The binder covers a patch of helices and loops on a DUF2799 domain-containing protein from Marinobacter, where arginines and glutamates lie among small polar and hydrophobic side chains. The binder is a nanobody, and both chains are numbered sequentially as shown, without an antibody numbering scheme.

Target: MQKANTCSKKTLLHRITQAALVGLLCAGFYGCATLSEGECKTADWHEIGRKDGSKGYTRARLHKHYEACSEYNVKPQDDPYYAGRKAGLQQYCTPRKGFDEGREGNRYRSVCPAELEQEFLAAFSKGEMIHEIDMDIDAVERDISRKEQLLSDDDTSSKERLELHGELRGLYDKLRELNRDLFRLERLYLLDL

Starting nanobody: QVQLQESGGGLVQAGGSLRLSCAASGIIGEIIYMAWYRQTPGKQRERIAIINIDGDTDYVDSVKGRFTISRDDAKNTMYLQMNSLIPEDTAVYYCNLGLKSGRIYTRFWGRGTQVTVSS

Computed backbone of the complex, before any changes:
């Protein structure tokens, strides 16, 4: 399985067919461009900054835009970009975004202004707690799926079937417990947002 | 127990430079950022510079281009290079460290170091 074509537009990658050639030519040292040629040439740097800030990108994101646009002889405008980014961070650094980011398992890159950070991180920590429950549920569901598949295999012995049924009972109980915990915590934390 | 110790403060004439240091000890967990705050009498502490674990930095507008935050991971030490100082930079400067232990985010503070910029 290859990553979809998120990086395929940069330089040599846009000329490559499917996975075998991608493996050979991606070792050719090309990263994903943050902006296309058209985006560089028609850039509104304040708006690019706003979009980046609203996604919680650090200031280092602008350096990647310099790299992406250097091929087209376009130089980003720092002051508009950073002004836009500051505005975008006001949209990102909210308790709701903090909760969503923590639940998705994303890292906090310390981008929020000091006056917004405390409430953002309080929600982020709650989201992280839910993320761990989400991960536990996924793991239990995968284990259930695997064991149910073994029960449908004609080669599975009667002794193994008995063991699998006992194990599945425990897993179904664990899944029920995890889903109860998830429901309770979601109600508790989302009501405060 | 986490301890932060600032050094390098003092008296300097306008236009001059100072380099602040913050040595961290007793770290248990993941450092997610280190930052410098400053406080003038009667005002709240203001975060003026921050560096995250990936080395990305951010500054308030009043110090951009004049102040540079950096870190030395081998020594668990953070620095603030302060150039082109003006009297408005006079403040107590505090080292701040953000630490993650599991899901718990904790902030630690140094005792502060005085910086005085004379005209």

Every structure and effect described here comes from computational prediction, not from measurement. Each trial mutates the template, the best design so far, and is compared with it. Mutated residues always belong to the binder, and the residues they contact belong to the target.

Problem. In trial 1, what follows from Glu30 to Ser in CDR1 and Arg107 to Leu in CDR3?

Solution. The pair is predicted to stabilize the complex greatly and becomes the template. Ser30 gives up a salt bridge to target Arg107. Binder Arg107 only grazed Gln118, whereas Leu107 lies against Glu117 and Gln118, and binder Tyr33 gains a hydrogen bond to Glu117. Closer packing may outweigh the lost charge pair, though neither mutation is tested alone.

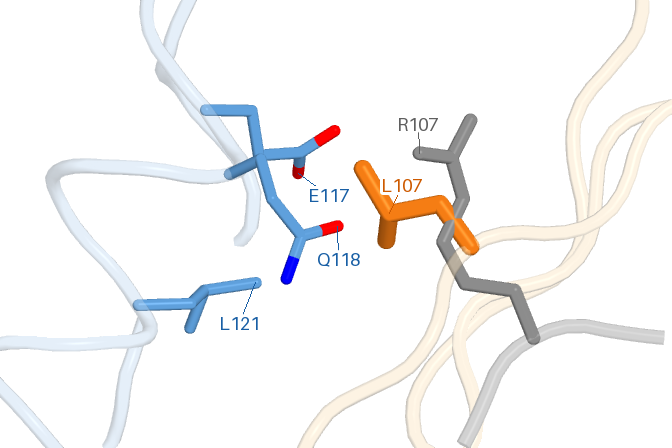
Arg107 to Leu beside target Glu117, Gln118 and Leu121, with the old side chain gray, the new one orange and target residues blue. The close-ups each come from a single predicted structure, whose polar contacts are dashed; the description keeps to bonds found in a majority of the models.

Problem. Trial 2 combines Ile32 to Val in CDR1 with Leu107 to Tyr in CDR3. How does it fare?

Solution. Strong destabilization is predicted, and the template stays. Ile32 only brushed target Tyr108, while Leu107 rested on Glu117 and Gln118. The variant cannot be placed reliably, so there are no new contacts to explain the loss.

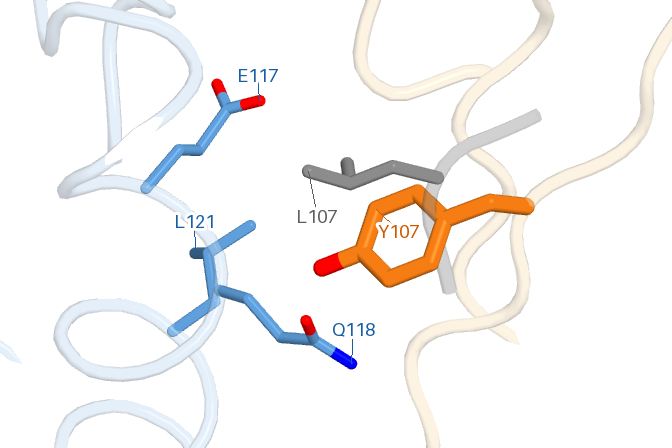
Leu107 to Tyr near target Glu117, Gln118 and Leu121.

Problem. What if trial 3 pairs Leu107 to Tyr with Ser30 to Asp in CDR1?

Solution. This is also predicted to destabilize the complex severely. Neither Ser30 nor Asp30 holds a lasting contact. Tyr107 leaves Glu117 and Gln118 and just reaches Leu121. The binder shifts, and Tyr33 loses Glu117 while framework Arg47 forms a salt bridge with it. The larger ring may fit poorly among this template's side chains.

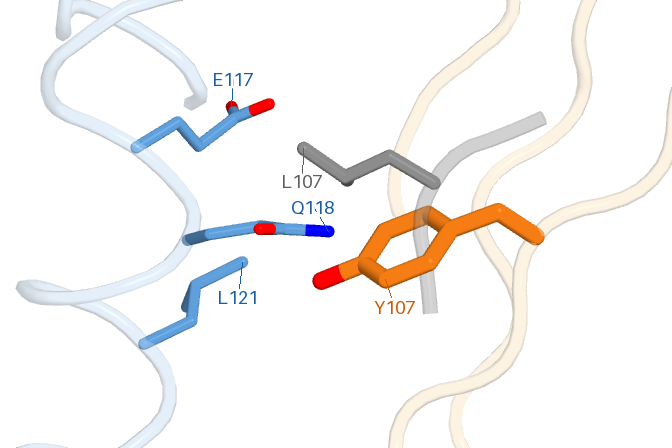
Leu107 to Tyr, shown with target Glu117, Gln118 and Leu121.

Problem. Trial 4 makes Tyr33 to Phe in CDR1 and Tyr105 to Phe in CDR3. What is the effect?

Solution. The complex is predicted to be far less stable. Tyr33 hydrogen bonded to Glu117, and Tyr105 to Glu128 while lying across Leu121, Phe124 and Ser125. Phenylalanine keeps the ring but lacks the hydroxyl that suits a carboxylate. Either loss could matter, and no dependable pose emerges to tell them apart.

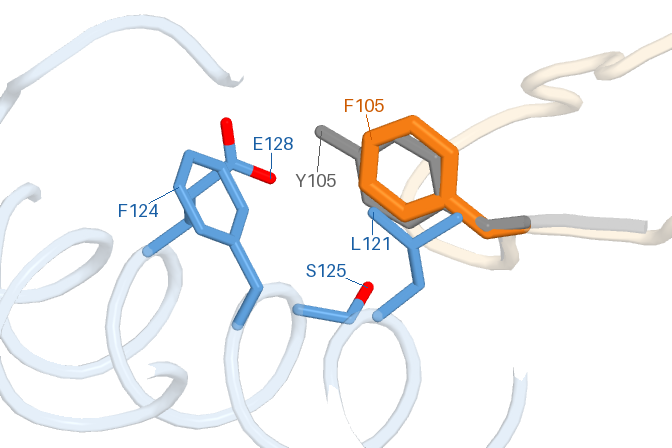
Tyr105 to Phe among target Leu121, Phe124, Ser125 and Glu128.

Problem. How does trial 5 fare with Ile32 to His in CDR1 and Arg103 to Ile in CDR3?

Solution. The mutations are predicted to destabilize the complex sharply, leaving its arrangement uncertain. Ile32 had little contact, but Arg103 made a backbone hydrogen bond to Ser125, lay on Met129 and paired with Glu132. Isoleucine cannot form that salt bridge, although its branched shape or His32 could equally be responsible.

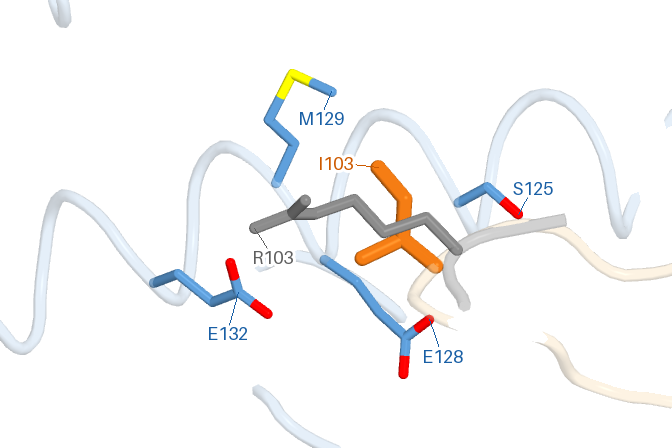
Arg103 to Ile near target Ser125, Glu128, Met129 and Glu132.

Problem. What comes of Tyr33 to Asn in CDR1 and Ile53 to Met in CDR2 in trial 6?

Solution. Predicted stability is essentially unchanged, so the template stays. The smaller Asn33 loses Glu117 but keeps touching Ser110 and hydrogen bonds to it. The binder moves, and Arg47 takes up Glu117, Ala114 and the Cys112 backbone, which may compensate. Met53, like isoleucine, finds no stable partner.

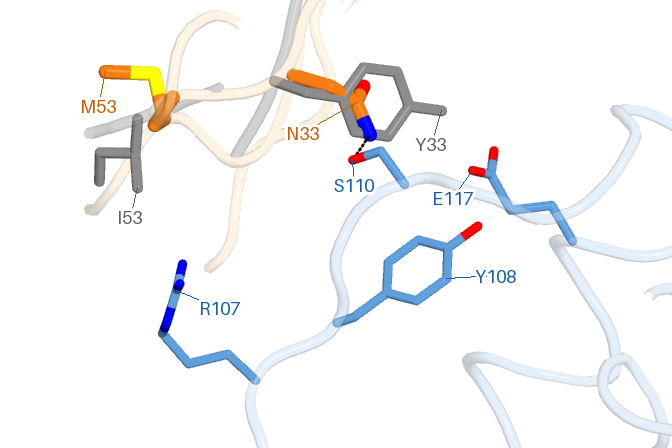
Tyr33 to Asn and Ile53 to Met near target Arg107, Tyr108, Ser110 and Glu117.

Problem. Trial 7 changes two CDR2 neighbors, Asp58 to Tyr and Tyr59 to Pro. What happens?

Solution. A large destabilization is predicted, with no trustworthy pose. Asp58 lay against target Arg59, which binder Tyr59 only skimmed. Removing an acid beside an arginine may be costly, and proline may distort the binder's backbone.

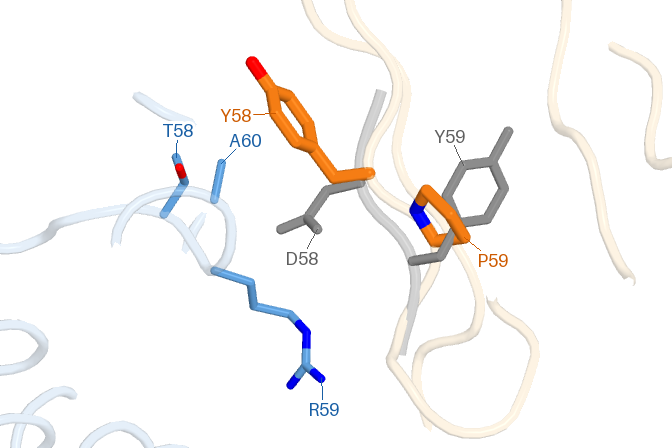
Asp58 to Tyr and Tyr59 to Pro, overlaid on the template's pose, with target Thr58, Arg59 and Ala60.

Problem. What do Ile32 to Arg in CDR1 and Lys100 to Arg in CDR3 do in trial 8?

Solution. Together they are predicted to destabilize the complex heavily, and the binder's position is unresolved. Lys100 formed a salt bridge with Glu128, which arginine could in principle keep. Arg32 replaces a light touch on Tyr108 with a long, positive side chain near target Arg107. Repulsion is possible but unconfirmed.

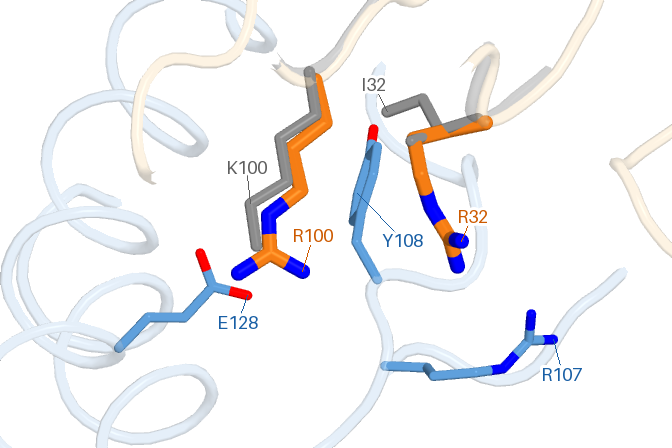
Lys100 to Arg and Ile32 to Arg, overlaid on the template's pose, with target Arg107, Tyr108 and Glu128.

Problem. In trial 9, Tyr33 to Asn comes with Ile53 to Ser. What is the result?

Solution. This pair is predicted to destabilize the complex. Asn33 and Arg47 rearrange as in trial 6, and Ser53 adds a hydrogen bond to target Arg107. The two variants differ only at position 53, so serine fares worse than methionine here, which its extra bond does not explain.

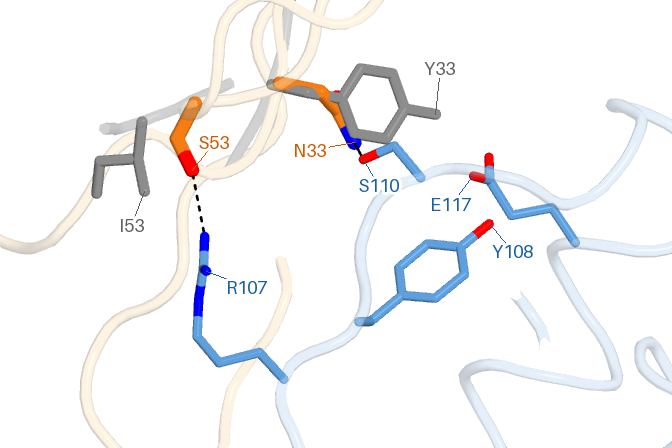
Tyr33 to Asn and Ile53 to Ser near target Arg107, Tyr108, Ser110 and Glu117.

Problem. How does the complex respond in trial 10 to Tyr59 to Gln in CDR2 and Arg103 to Lys in CDR3?

Solution. The prediction is about neutral, and the template is retained. Lys103 preserves the contacts with Ser125, Met129 and Glu132, as suits another long, positive side chain. Gln59 remains marginal to target Arg59. Binder Asp58 gains a salt bridge there, while Asn52 loses its hydrogen bond to Ser110.

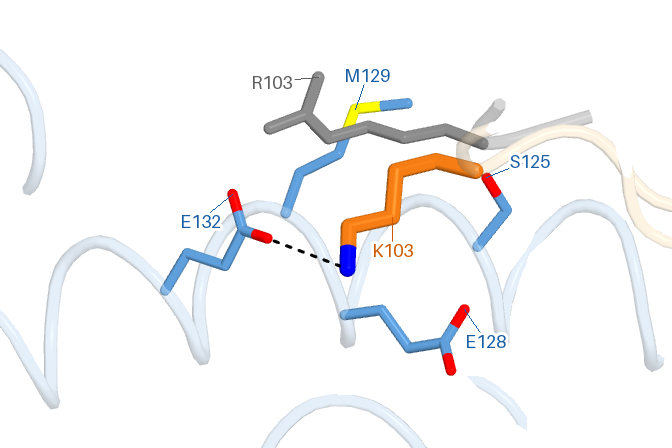
Arg103 to Lys beside target Ser125, Glu128, Met129 and Glu132.

Problem. Trial 11 makes Ile53 to Ala and Leu107 to Asn. Which way does it go?

Solution. Destabilization is predicted. Ala53 scarcely reaches target Arg107, and Asn107 gives up leucine's packing on Glu117 and Gln118 without a replacement. The binder shifts and regains several backbone hydrogen bonds, but these apparently fail to offset the changes.

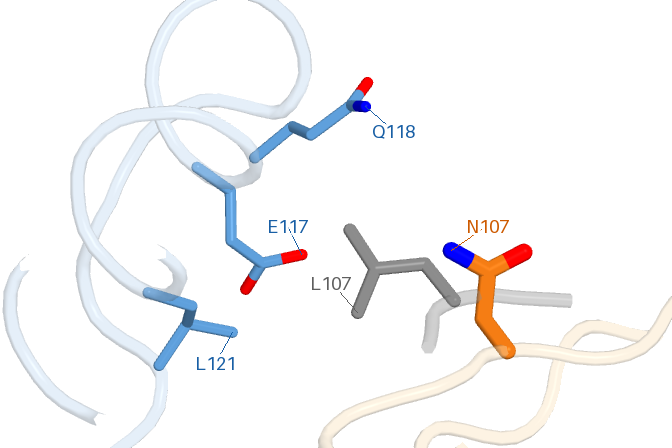
Leu107 to Asn near target Glu117, Gln118 and Leu121.

Problem. What is the effect of Asp54 to Val in CDR2 and Arg103 to Asn in trial 12?

Solution. The complex is predicted to lose stability. Val54 drops the salt bridge with target Arg107. Asn103 keeps Ser125 and Met129 but no longer pairs with Glu132. The lost charge pairs are plausible causes, though their shares cannot be separated.

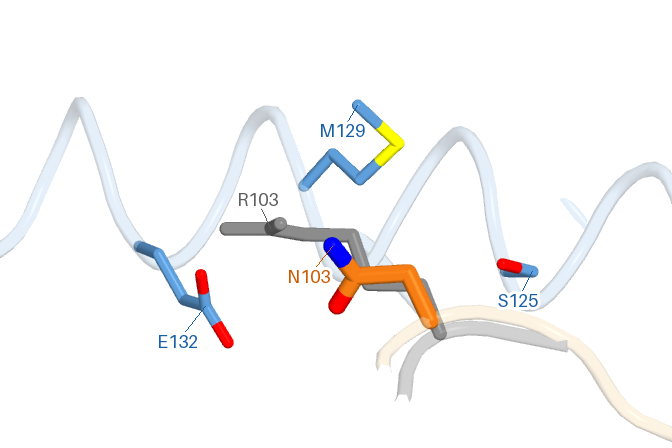
Arg103 to Asn beside target Ser125, Met129 and Glu132.

Problem. In trial 13, what follows from Ile50 to Phe and Ile53 to Asp, both in CDR2?

Solution. They are predicted to destabilize the complex. Phe50 presses on Ser110, which isoleucine hardly met, and Asp53 gains a salt bridge to target Arg107. Binder Asn52 loses its bond to Ser110, but these mostly favorable contact changes do not account for the outcome.

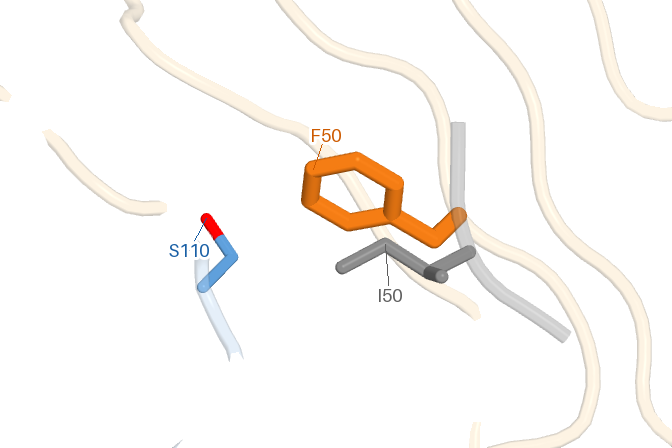
Ile50 to Phe against target Ser110.

Problem. Trial 14 joins Tyr33 to Trp with Asp54 to Val. How does it compare?

Solution. It is predicted to destabilize the complex greatly, with no credible pose. The mutations remove both the tyrosine that bonded to Glu117 and the acid that paired with target Arg107. Val54 still allowed a pose in trial 12, which suggests tryptophan may be too bulky beside Ser110.

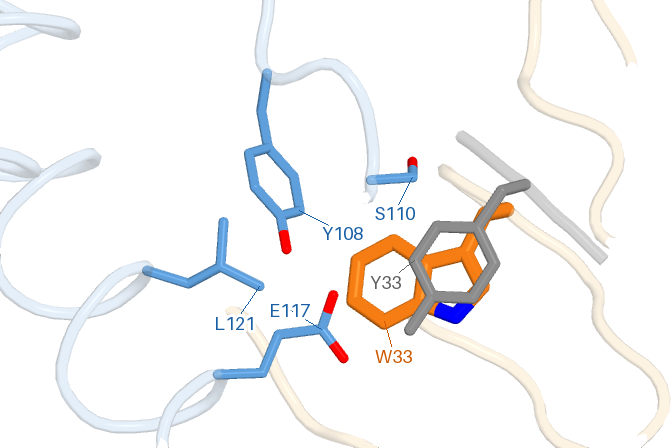
Tyr33 to Trp near target Tyr108, Ser110, Glu117 and Leu121.

Problem. What happens in trial 15 with Ile32 to Val and Leu107 to Arg?

Solution. The predicted destabilization is large, and the binder cannot be positioned with confidence. Returning to the starting arginine plausibly forfeits leucine's packing on Glu117 and Gln118, in keeping with trial 1. Val32, next to target Tyr108, may contribute too.

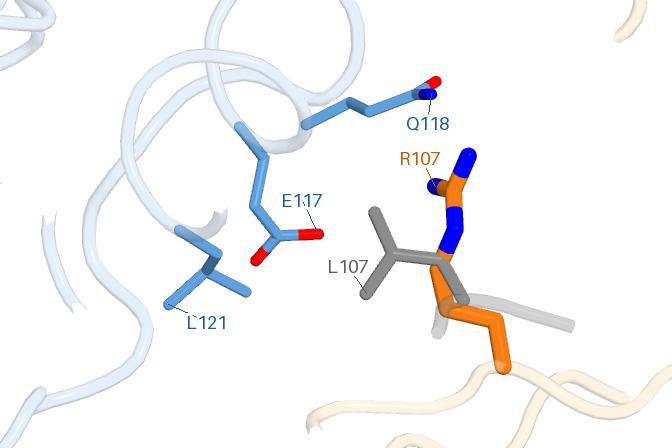
Leu107 to Arg near target Glu117, Gln118 and Leu121.

Problem. How does Leu107 to Tyr fare alongside Ile53 to Val in trial 16?

Solution. A much less stable complex is predicted, without a reliable pose. Ile53 had no lasting contact to lose, whereas Leu107 sat on Glu117 and Gln118. With trials 2 and 3, this suggests Tyr107 suits this template poorly.

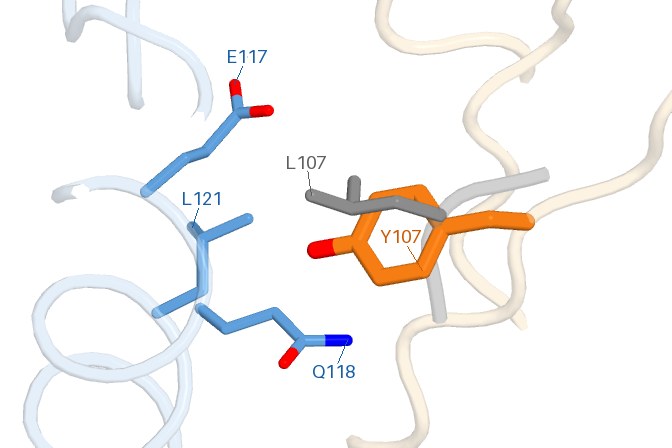
Leu107 to Tyr beside target Glu117, Gln118 and Leu121.

Problem. What do Ile53 to Gln and Arg103 to Tyr bring in trial 17?

Solution. They are predicted to stabilize the complex and are carried into the template. Gln53, like isoleucine, has no settled contact. Tyr103 loses the Glu132 salt bridge but keeps the Ser125 backbone bond and lies across Glu128 as well as Met129. A broad ring may suit this helix face better than a charge, though Gln53 could share the credit.

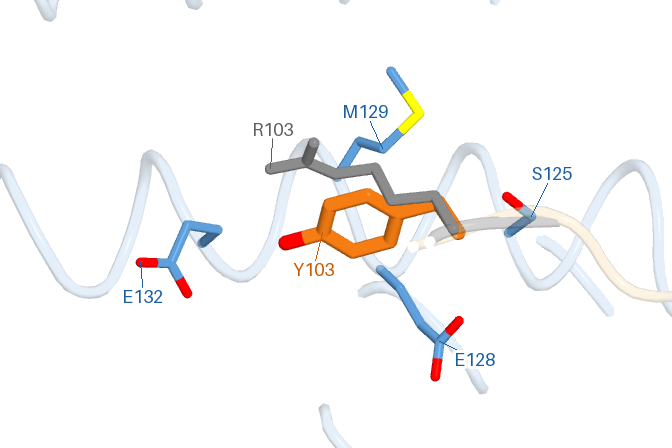
Arg103 to Tyr beside target Ser125, Glu128, Met129 and Glu132.

Problem. Trial 18 applies Tyr33 to Asn and Leu107 to Tyr to this template. What results?

Solution. The combination is predicted to stabilize the complex, and both mutations are kept. Asn33 releases Glu117 and hydrogen bonds to Ser110. Tyr107 exchanges leucine's packing for a hydrogen bond to Glu117 and contact with Leu121, while Arg47 gains Ala114 and the Cys112 backbone. Every unfavorable Tyr107 variant retained Tyr33, so the two rings may compete for room near Glu117. Gln53 and Tyr103 are also new since those trials, so this remains an inference.

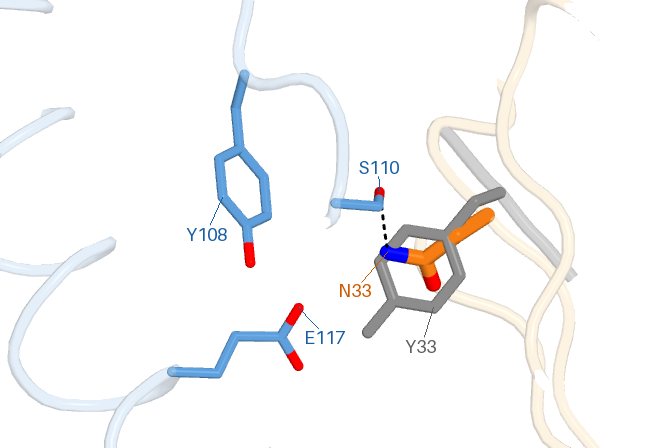
Tyr33 to Asn near target Tyr108, Ser110 and Glu117.

The design from trial 18 is the best overall. It differs from the start by Ser30, Asn33, Gln53, Tyr103 and Tyr107, and is predicted to form a far more stable complex with a confidently modelled interface.

Final nanobody: QVQLQESGGGLVQAGGSLRLSCAASGIIGSIINMAWYRQTPGKQRERIAIINQDGDTDYVDSVKGRFTISRDDAKNTMYLQMNSLIPEDTAVYYCNLGLKSGYIYTYFWGRGTQVTVSS

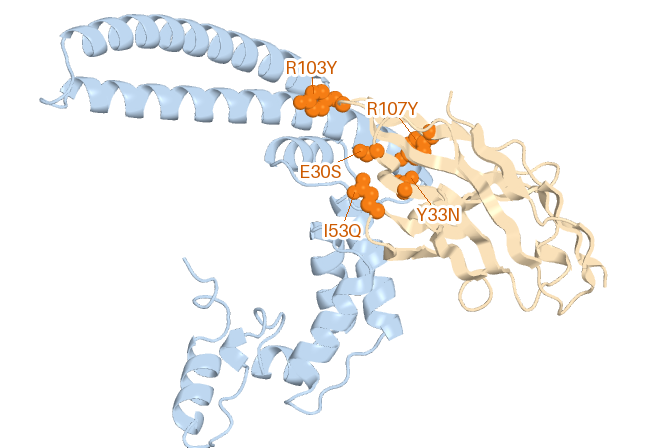
The final complex, with the target pale blue, the binder pale orange and side chains that differ from the start as orange spheres.

Against this target, the predictions favor CDR3 tyrosines at 103, 105 and 107, covering the surface from Leu121 to Met129 and offering hydrogen bonds to Glu117 and Glu128. A salt bridge to Glu132 appears dispensable. Tyr107 is favored only in the design with the small, polar Asn33 against Ser110, and alongside Tyr33, leucine does best.

Around these rings, the favored design matches charges: binder Arg47 with Glu117, Lys100 with Glu128, Asp54 with target Arg107, and Asp58 with target Arg59 and Arg85. Binder Ile32, Asn52 and Gln53 add hydrogen bonds along the target loop from Arg107 to Ser110.

The predictions disfavor tyrosines at both 33 and 107, tryptophan at 33, and variants that replace Ile32, Asp54, Asp58 or Tyr105, although each was tested only with another mutation. An added hydrogen bond or salt bridge at position 53 does not by itself signal a better predicted complex.